Engineer: The target is a PRD domain-containing protein from Vibrio: MVETMKERMKMLLKAGVISQCAHNIALMATEALEKEWVVDIQSDQVQMAMTHFARAIDRIQLGNEISEGLDSEIFAEIKEDECYPLIQAMNKKLCDFTKIETIPDAENSFFISNLYAMYLERT

The starting binder is: PDPDPAEVIDKLEEESLESLISMIKLYIRIVARRNGDDPDPFDDDDIFDRIRGLSSSQLRKLIKMLRLYLKWVLGIRPQ

Folding the sequences together gives this model.
């Protein structure tokens, strides 16, 4: 199961699309999601979510973070869901792997929306 | 041999279009929850019917969300 994600992240690294740091963090994130949320890490949804997580980490570390995040009305609806504390807890765990002191809100809004989408698909 | 970065990026862009399905489903479930309807998961086969049920205002918001999400997944910088 993890082997396919390893192959994806290795290919992205070798092509120079993601950094070694982002590659390692994405694999740690994948492992946490598999073990704690029991998501299908072979699914296109999870593989693309981890790819975009890795690329966003590289952007943030280069000071090239996006300026506009998820629409505030949509984000407010996500926060009102009873499951949001679980989404927030996983988001904190994954962001802690990055060792970035402050994740920009705009980038984090998309991290959270992808986690929410993954969480909803498992149920 | 090492993968060609341009080819990899092209494939990633193609795959990123497929990830829009997850965001479309997310928005539809958010709208369902807001309306007091059933926000439970639904099959991809139902997506088209669900989109047809959106108001013009909701559809514009969905399109804006998808444009921003696509910008995020492709890493396109505002210049």
């Amino acid at each position: 199961m993890v082997e396919t994600m390893k192959e994806r992240m290795k290919m992205l690294l070798k092509a120079g699309v993601i950094s070694q740091c982002a590659h390692n963090i994405a694999l740690m994130a994948t492992e946490a999601l598999e073990k704690e949320w029991v998501v299908d890490i072979q699914s296109d949804q999870v593989q693309m979510a981890m790819t975009h997580f890795a690329r966003a980490i590289d952007r943030i570390q280069l000071g090239n973070e996006i300026s506009e995040g998820l629409d505030s009305e949509i984000f407010a609806e996500i926060k009102e869901d009873e499951c949001y504390p679980l989404i927030q807890a996983m988001n904190k765990k994954l962001c802690d792997f990055t060792k970035i002191e402050t994740i920009p809100d705009a980038e984090n809004s998309f991290f959270i929306s992808n986690l929410y989408a993954m969480y909803l698909e498992r149920t | 041999p090492d993968p060609d970065p341009a080819e990899v990026i092209d494939k990633l862009e193609e795959e990123s279009l497929e990830s829009l399905i997850s965001m479309i489903k997310l928005y539809i479930r958010i709208v369902a929850r807001r309306n007091g309807d059933d926000p439970d998961p639904f099959d991809d086969d139902d997506i088209f019917d669900r989109i047809r049920g959106l108001s013009s205002s909701q559809l514009r918001k969905l399109i804006k969300m998808l444009r921003l999400y696509l910008k995020w997944v492709l890493g396109i910088r505002p210049q």

Analyst: Every structure and binding outcome here is predicted, and none is measured.

Engineer: The first candidate makes binder substitutions Ile30His and Pro41Asn. Ile30, in helix 1, rests against target Glu77 and Tyr116; loop residue Pro41 has no lasting contact. Can the pair be regarded as beneficial?

Analyst: No, it is predicted to be inconsequential, so the start remains the incumbent until something beats it. His30 hydrogen-bonds to target Glu77, but binder Arg33 and Arg34 each lose a bond there, perhaps cancelling the gain.

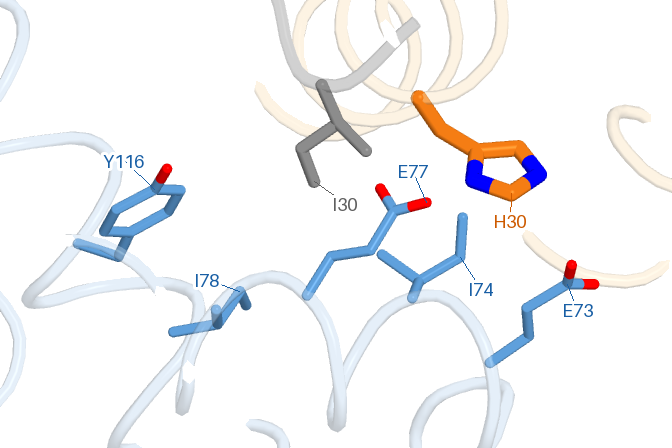
Ile30His, old side chain gray and new orange, with target Glu73, Ile74, Glu77 and Tyr116 in blue. Each close-up shows one of several predicted models, with close polar atoms joined by dashes; the text counts only contacts that most of the models share.

Engineer: Met23, in helix 1, grazes target Ser113, Asn114 and Ala117. True or false: Met23Trp would outperform the incumbent.

Analyst: False, a tie is predicted. Trp23 meets target Phe110 and Ser113 while binder Tyr69 loses target Asn114, apparently an even trade.

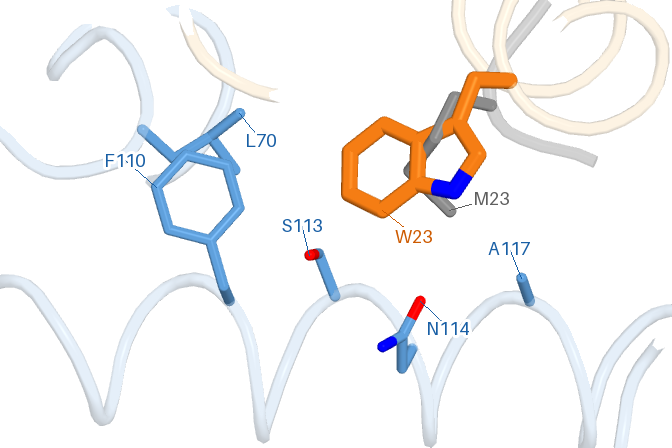
Met23Trp with target Phe110, Ser113 and Asn114.

Engineer: Loop residue Asp2 brushes target Lys14, and helix 1's Ser19 brushes target Met48 and His52. Would you expect Asp2Glu with Ser19Lys to destabilise the complex?

Analyst: Yes, it is predicted to be destabilised. Neither new residue makes firm contact, and salt bridges shift elsewhere, leaving the cause unclear.

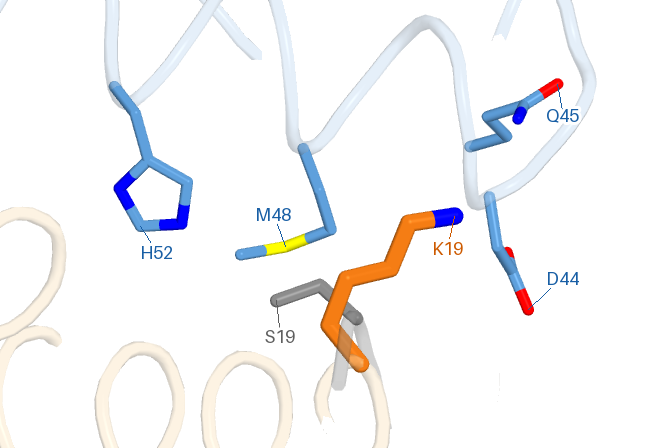
Ser19Lys with target Asp44, Gln45, Met48 and His52.

Engineer: Val8, in helix 1, nestles against target Met11, Ala15 and Val17. Is Val8Leu beneficial?

Analyst: No, it is modelled as detrimental. Leu8 keeps target Met11 and reaches Leu12 but loses Ala15 and Val17, suggesting that this hydrophobic patch suits a shorter side chain.

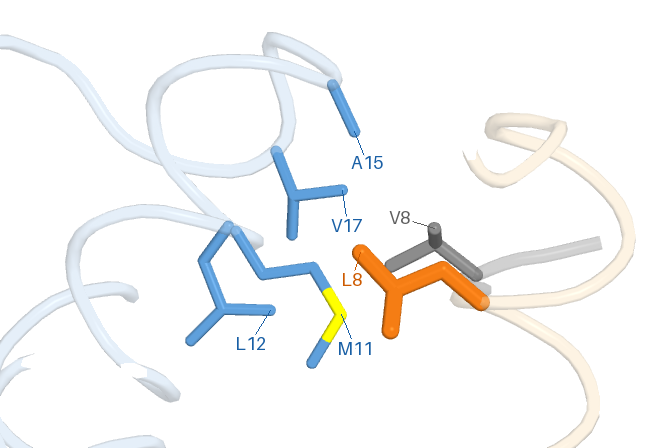
Val8Leu with target Met11, Leu12, Ala15 and Val17.

Engineer: Helix 1's Arg33 salt-bridges target Glu77, and the backbone of helix 3's Leu74 hydrogen-bonds to target Arg55. True or false: Arg33Glu, Pro41Ser and Leu74Asp together would outperform the incumbent.

Analyst: False, they are expected to underperform. Glu33 sits near target Asp81, while Asp74 and Ser41 hold no contact. Charge repulsion may contribute, though no substitution is isolated.

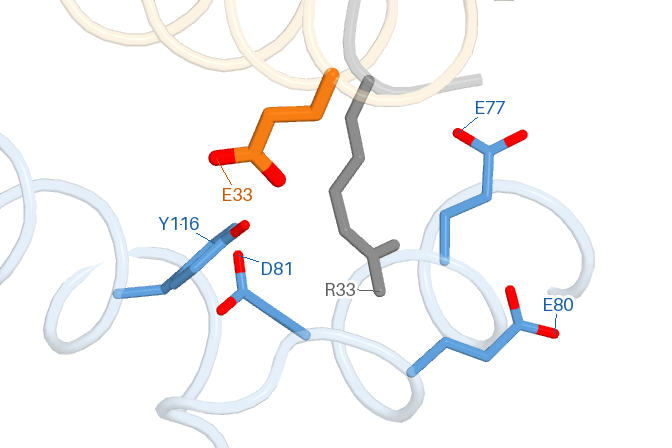
Arg33Glu with target Glu77, Glu80 and Asp81.

Engineer: In helix 1, Leu12 touches target Thr51, while Glu15 and Arg34 salt-bridge target Arg8 and Glu77 respectively. Would Leu12Ser, Glu15Asn and Arg34Glu destabilise the complex?

Analyst: Yes, lower stability is predicted. Both bridges vanish, Ser12 makes only glancing contact, and Glu34 faces the like-charged target Glu77. Any of these could be responsible.

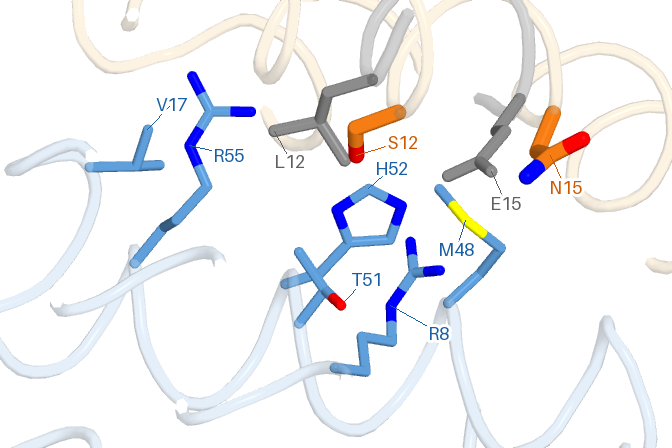
Leu12Ser and Glu15Asn with target Arg8, Met48 and Thr51.

Engineer: Can Arg33Leu alone, replacing the arginine bonded to target Glu77, be regarded as beneficial?

Analyst: No, it is computed to be inconsequential. Leu33 only leans on target Asp81, so the arginine's bonds seem dispensable here.

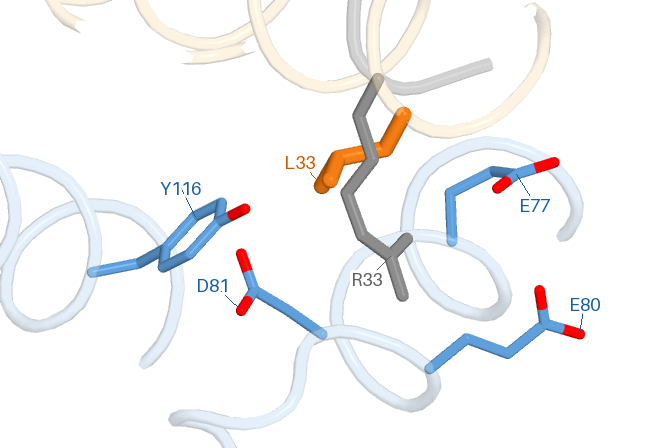
Arg33Leu with target Glu77 and Asp81.

Engineer: Helix 1's Tyr27 and helix 3's Lys61 and Met65 all touch target Ile74, and Lys61 salt-bridges target Glu73. True or false: Tyr27Asp, Lys61Ile and Met65Leu would outperform the incumbent.

Analyst: False, they are predicted to underperform badly. Ile61 and Leu65 still reach target Ile74, but Asp27 loses contact and the bridge goes. Trading an aromatic ring for a carboxylate beside this acidic stretch may be costly.

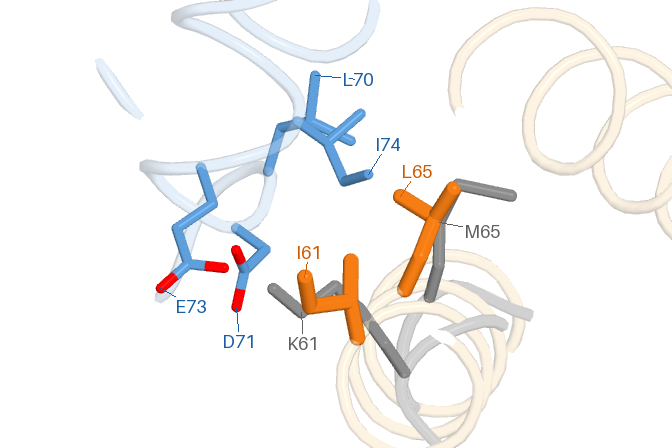
Lys61Ile and Met65Leu with target Leu70, Glu73 and Ile74.

Engineer: Arg34 pairs with target Glu77, and helix 3's Val73 touches target His52. Would Arg34Lys with Val73Leu destabilise the complex?

Analyst: No, predicted stability stays about the same. Lys34 loses the salt bridge, but both residues keep their neighbours and chemical character, which probably suffices.

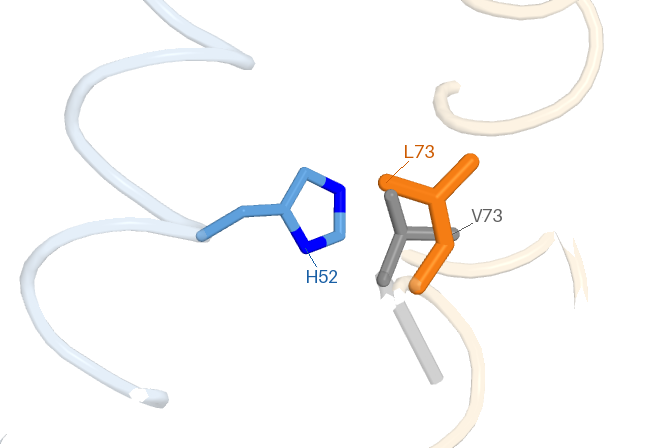
Val73Leu with target His52.

Engineer: Lys61 pairs with target Glu73. Helix 3's Trp72 lies among target His52, Ala56, Ile66, Phe110, Phe111 and Asn114, hydrogen-bonding to Glu107. Is Lys61Asn with Trp72Lys beneficial?

Analyst: No, it is predicted to be severely detrimental, and the binder cannot be placed reliably. A charge in that largely hydrophobic pocket could be responsible, as could losing Lys61.

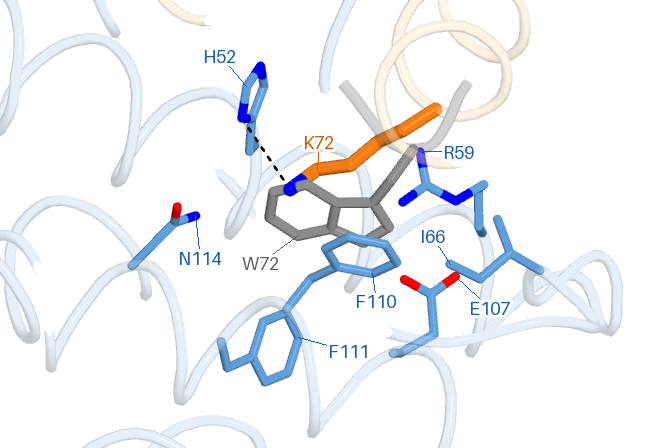
Trp72Lys with target His52, Ile66, Glu107 and Phe110.

Engineer: Leu26, in helix 1, lies against target Tyr116. True or false: Leu26Lys would outperform the incumbent.

Analyst: False, it is expected to fall far short. No dependable binding arrangement emerges, plausibly because burying a charge here is costly.

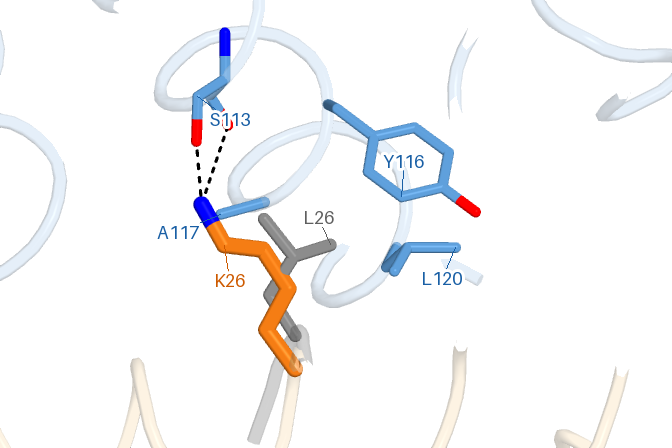
Leu26Lys with target Tyr116, Ala117 and Leu120.

Engineer: Pro5, early in helix 1, touches target Ala15. Would Pro5Ala destabilise the complex?

Analyst: No, modelled stability is about unchanged. Ala5 preserves that contact, which seems enough even though binder Pro3 loses some packing.

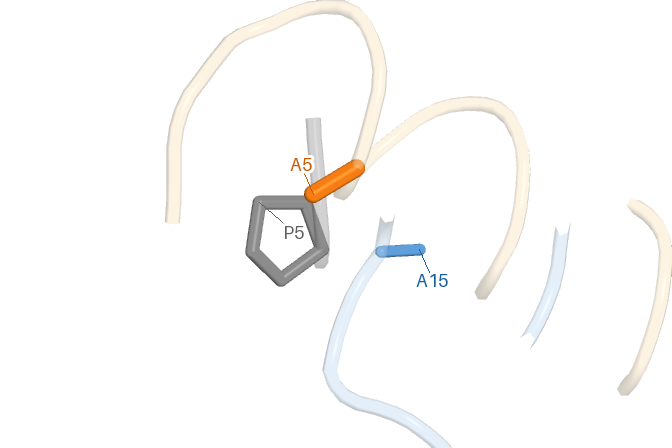
Pro5Ala with target Ala15.

Engineer: Glu15 pairs with target Arg8, and helix 3's Leu68 touches target Glu68. Can Glu15Arg with Leu68Phe be regarded as beneficial?

Analyst: No, the pair is predicted to be detrimental. Phe68 keeps the same partner. Arg15 bridges to target Asp44 but lies near target Arg8, and that repulsion may outweigh the gain.

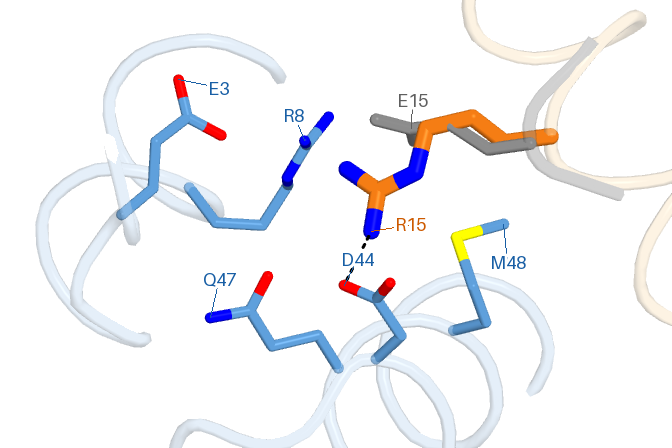
Glu15Arg with target Arg8, Asp44 and Met48.

Engineer: Ser22, in helix 1, hydrogen-bonds to target Gln45. True or false: Ser22Tyr would outperform the incumbent.

Analyst: True, by a large predicted margin, and it becomes the incumbent. Tyr22 presses against target Gln45 and Glu121 and hydrogen-bonds to Asp44. Its ring probably fills space that serine leaves empty.

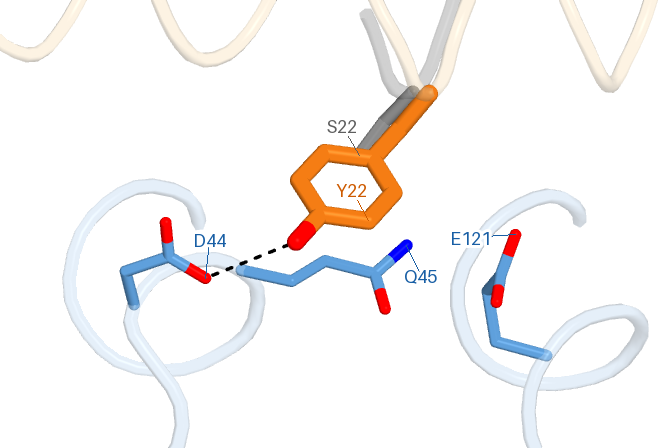
Ser22Tyr with target Asp44, Gln45 and Glu121.

Engineer: In this incumbent, helix 1's Arg29 rests on target Leu120. Would Arg29Leu destabilise the complex?

Analyst: Yes, severe destabilisation is predicted. Leu29 keeps that contact, but binder Tyr22 and Arg33 lose their bonds to target Asp44 and Glu77 respectively. The arginine may support the surrounding polar contacts.

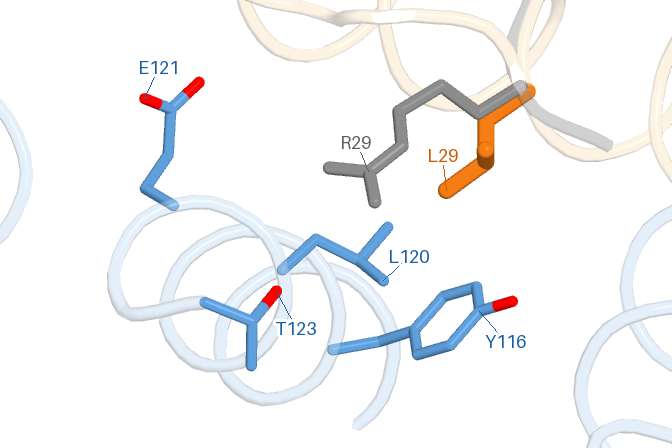
Arg29Leu with target Tyr116, Leu120 and Glu121.

Engineer: Trp72 still occupies the pocket around target Phe110 and Phe111. Is Trp72Ala beneficial?

Analyst: No, it is modelled as inconsequential. Ala72 makes just a backbone hydrogen bond to target Arg59, and the contacts do not explain why losing so much packing is tolerated. The earlier Lys61Asn and Trp72Lys result may therefore reflect more than the missing ring.

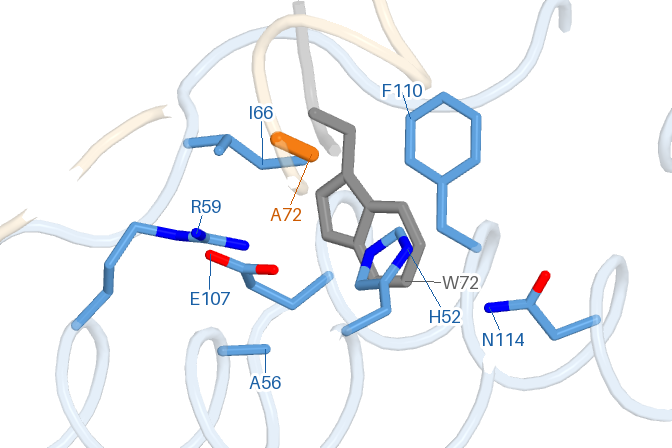
Trp72Ala with target His52, Arg59 and Phe110.

Engineer: Leu26 now touches target Ser113, Tyr116 and Ala117, while Leu74 skims target Arg55. True or false: Leu26Val with Leu74Tyr would outperform the incumbent.

Analyst: False, they are expected to tie. Val26 retains target Tyr116 and Ala117, and Tyr74 stays peripheral. A smaller hydrophobic residue apparently serves at 26.

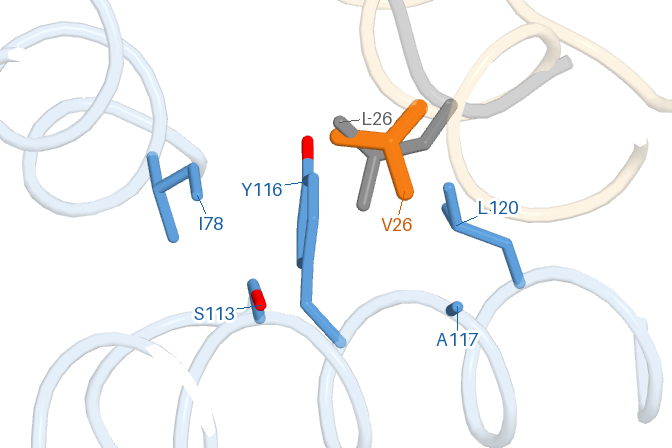
Leu26Val with target Ser113, Tyr116 and Ala117.

Engineer: Met65 contacts target Leu70 and Ile74, and Leu68 contacts target Glu68. Would Met65Leu with Leu68Gln destabilise the complex?

Analyst: No, it is predicted to be stabilised, and both substitutions join the incumbent. Leu65 keeps target Ile74. Gln68 hydrogen-bonds to target Glu68 and the Asp71 backbone, and touches Leu70 and Phe110. An amide plausibly suits this acidic loop, though its effect is not isolated.

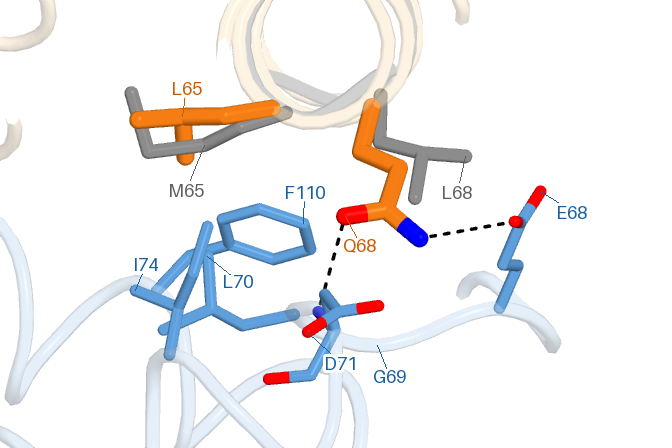
Leu68Gln and Met65Leu with target Glu68, Leu70, Asp71 and Ile74.

Engineer: Helix 1's Ser16 hydrogen-bonds to target His52, Leu26 meets target Ser113, Tyr116 and Ala117, and the binder's loop residue Pro78 has no regular partner. Are Ser16Ala, Leu26Met and Pro78Ile beneficial?

Analyst: Yes, they are predicted to be beneficial, and all are kept. Met26 spans target Tyr116, Ala117 and Leu120, while Ala16 and Ile78 make no persistent contact. Methionine's reach may help, as may alanine's preference for helices.

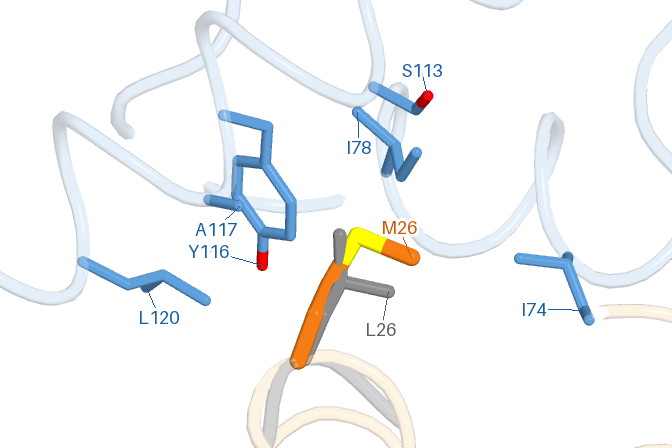
Leu26Met with target Tyr116, Ala117 and Leu120.

Engineer: Which design is best overall?

Analyst: The one carrying Ser16Ala, Ser22Tyr, Leu26Met, Met65Leu, Leu68Gln and Pro78Ile, which has a confidently modelled interface and is predicted to bind far better than the start: PDPDPAEVIDKLEEEALESLIYMIKMYIRIVARRNGDDPDPFDDDDIFDRIRGLSSSQLRKLIKLLRQYLKWVLGIRIQ

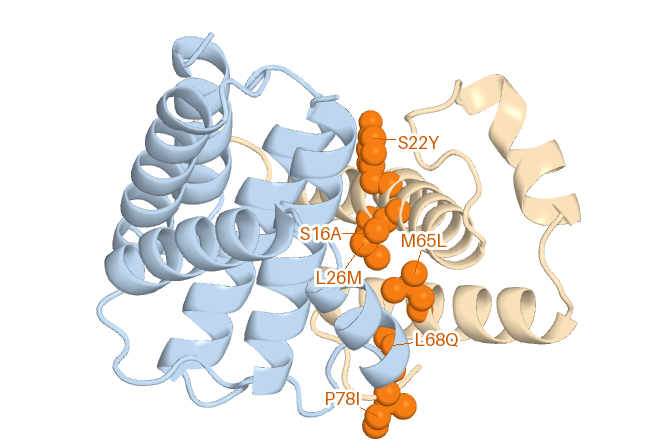
The final complex, target pale blue and binder pale orange, with substituted side chains as orange spheres.

Engineer: What does this target want from a binder?

Analyst: Along binder helix 1, the predictions favor tyrosine at 22, the clearest single gain, against target Gln45, Met48 and Glu121. They also favor a hydrophobic residue at 26 beside target Tyr116, arginine at 29 over target Leu120, compact valine at 8, and probably glutamate at 15 opposite target Arg8.

Combined substitutions give weaker support for binder Tyr27, Lys61 and Leu65 around target Ile74, and for binder Gln68 bonding to the target's acidic loop. Binder Trp72 and Arg33 look well connected, yet tolerate alanine and leucine respectively.

The predictions disfavor lysine at 26 and leucine at 8 or 29. Less certainly, they disfavor acids at 27, 33 and 34, near the target's acidic helix, and positive charges at 15 and 72.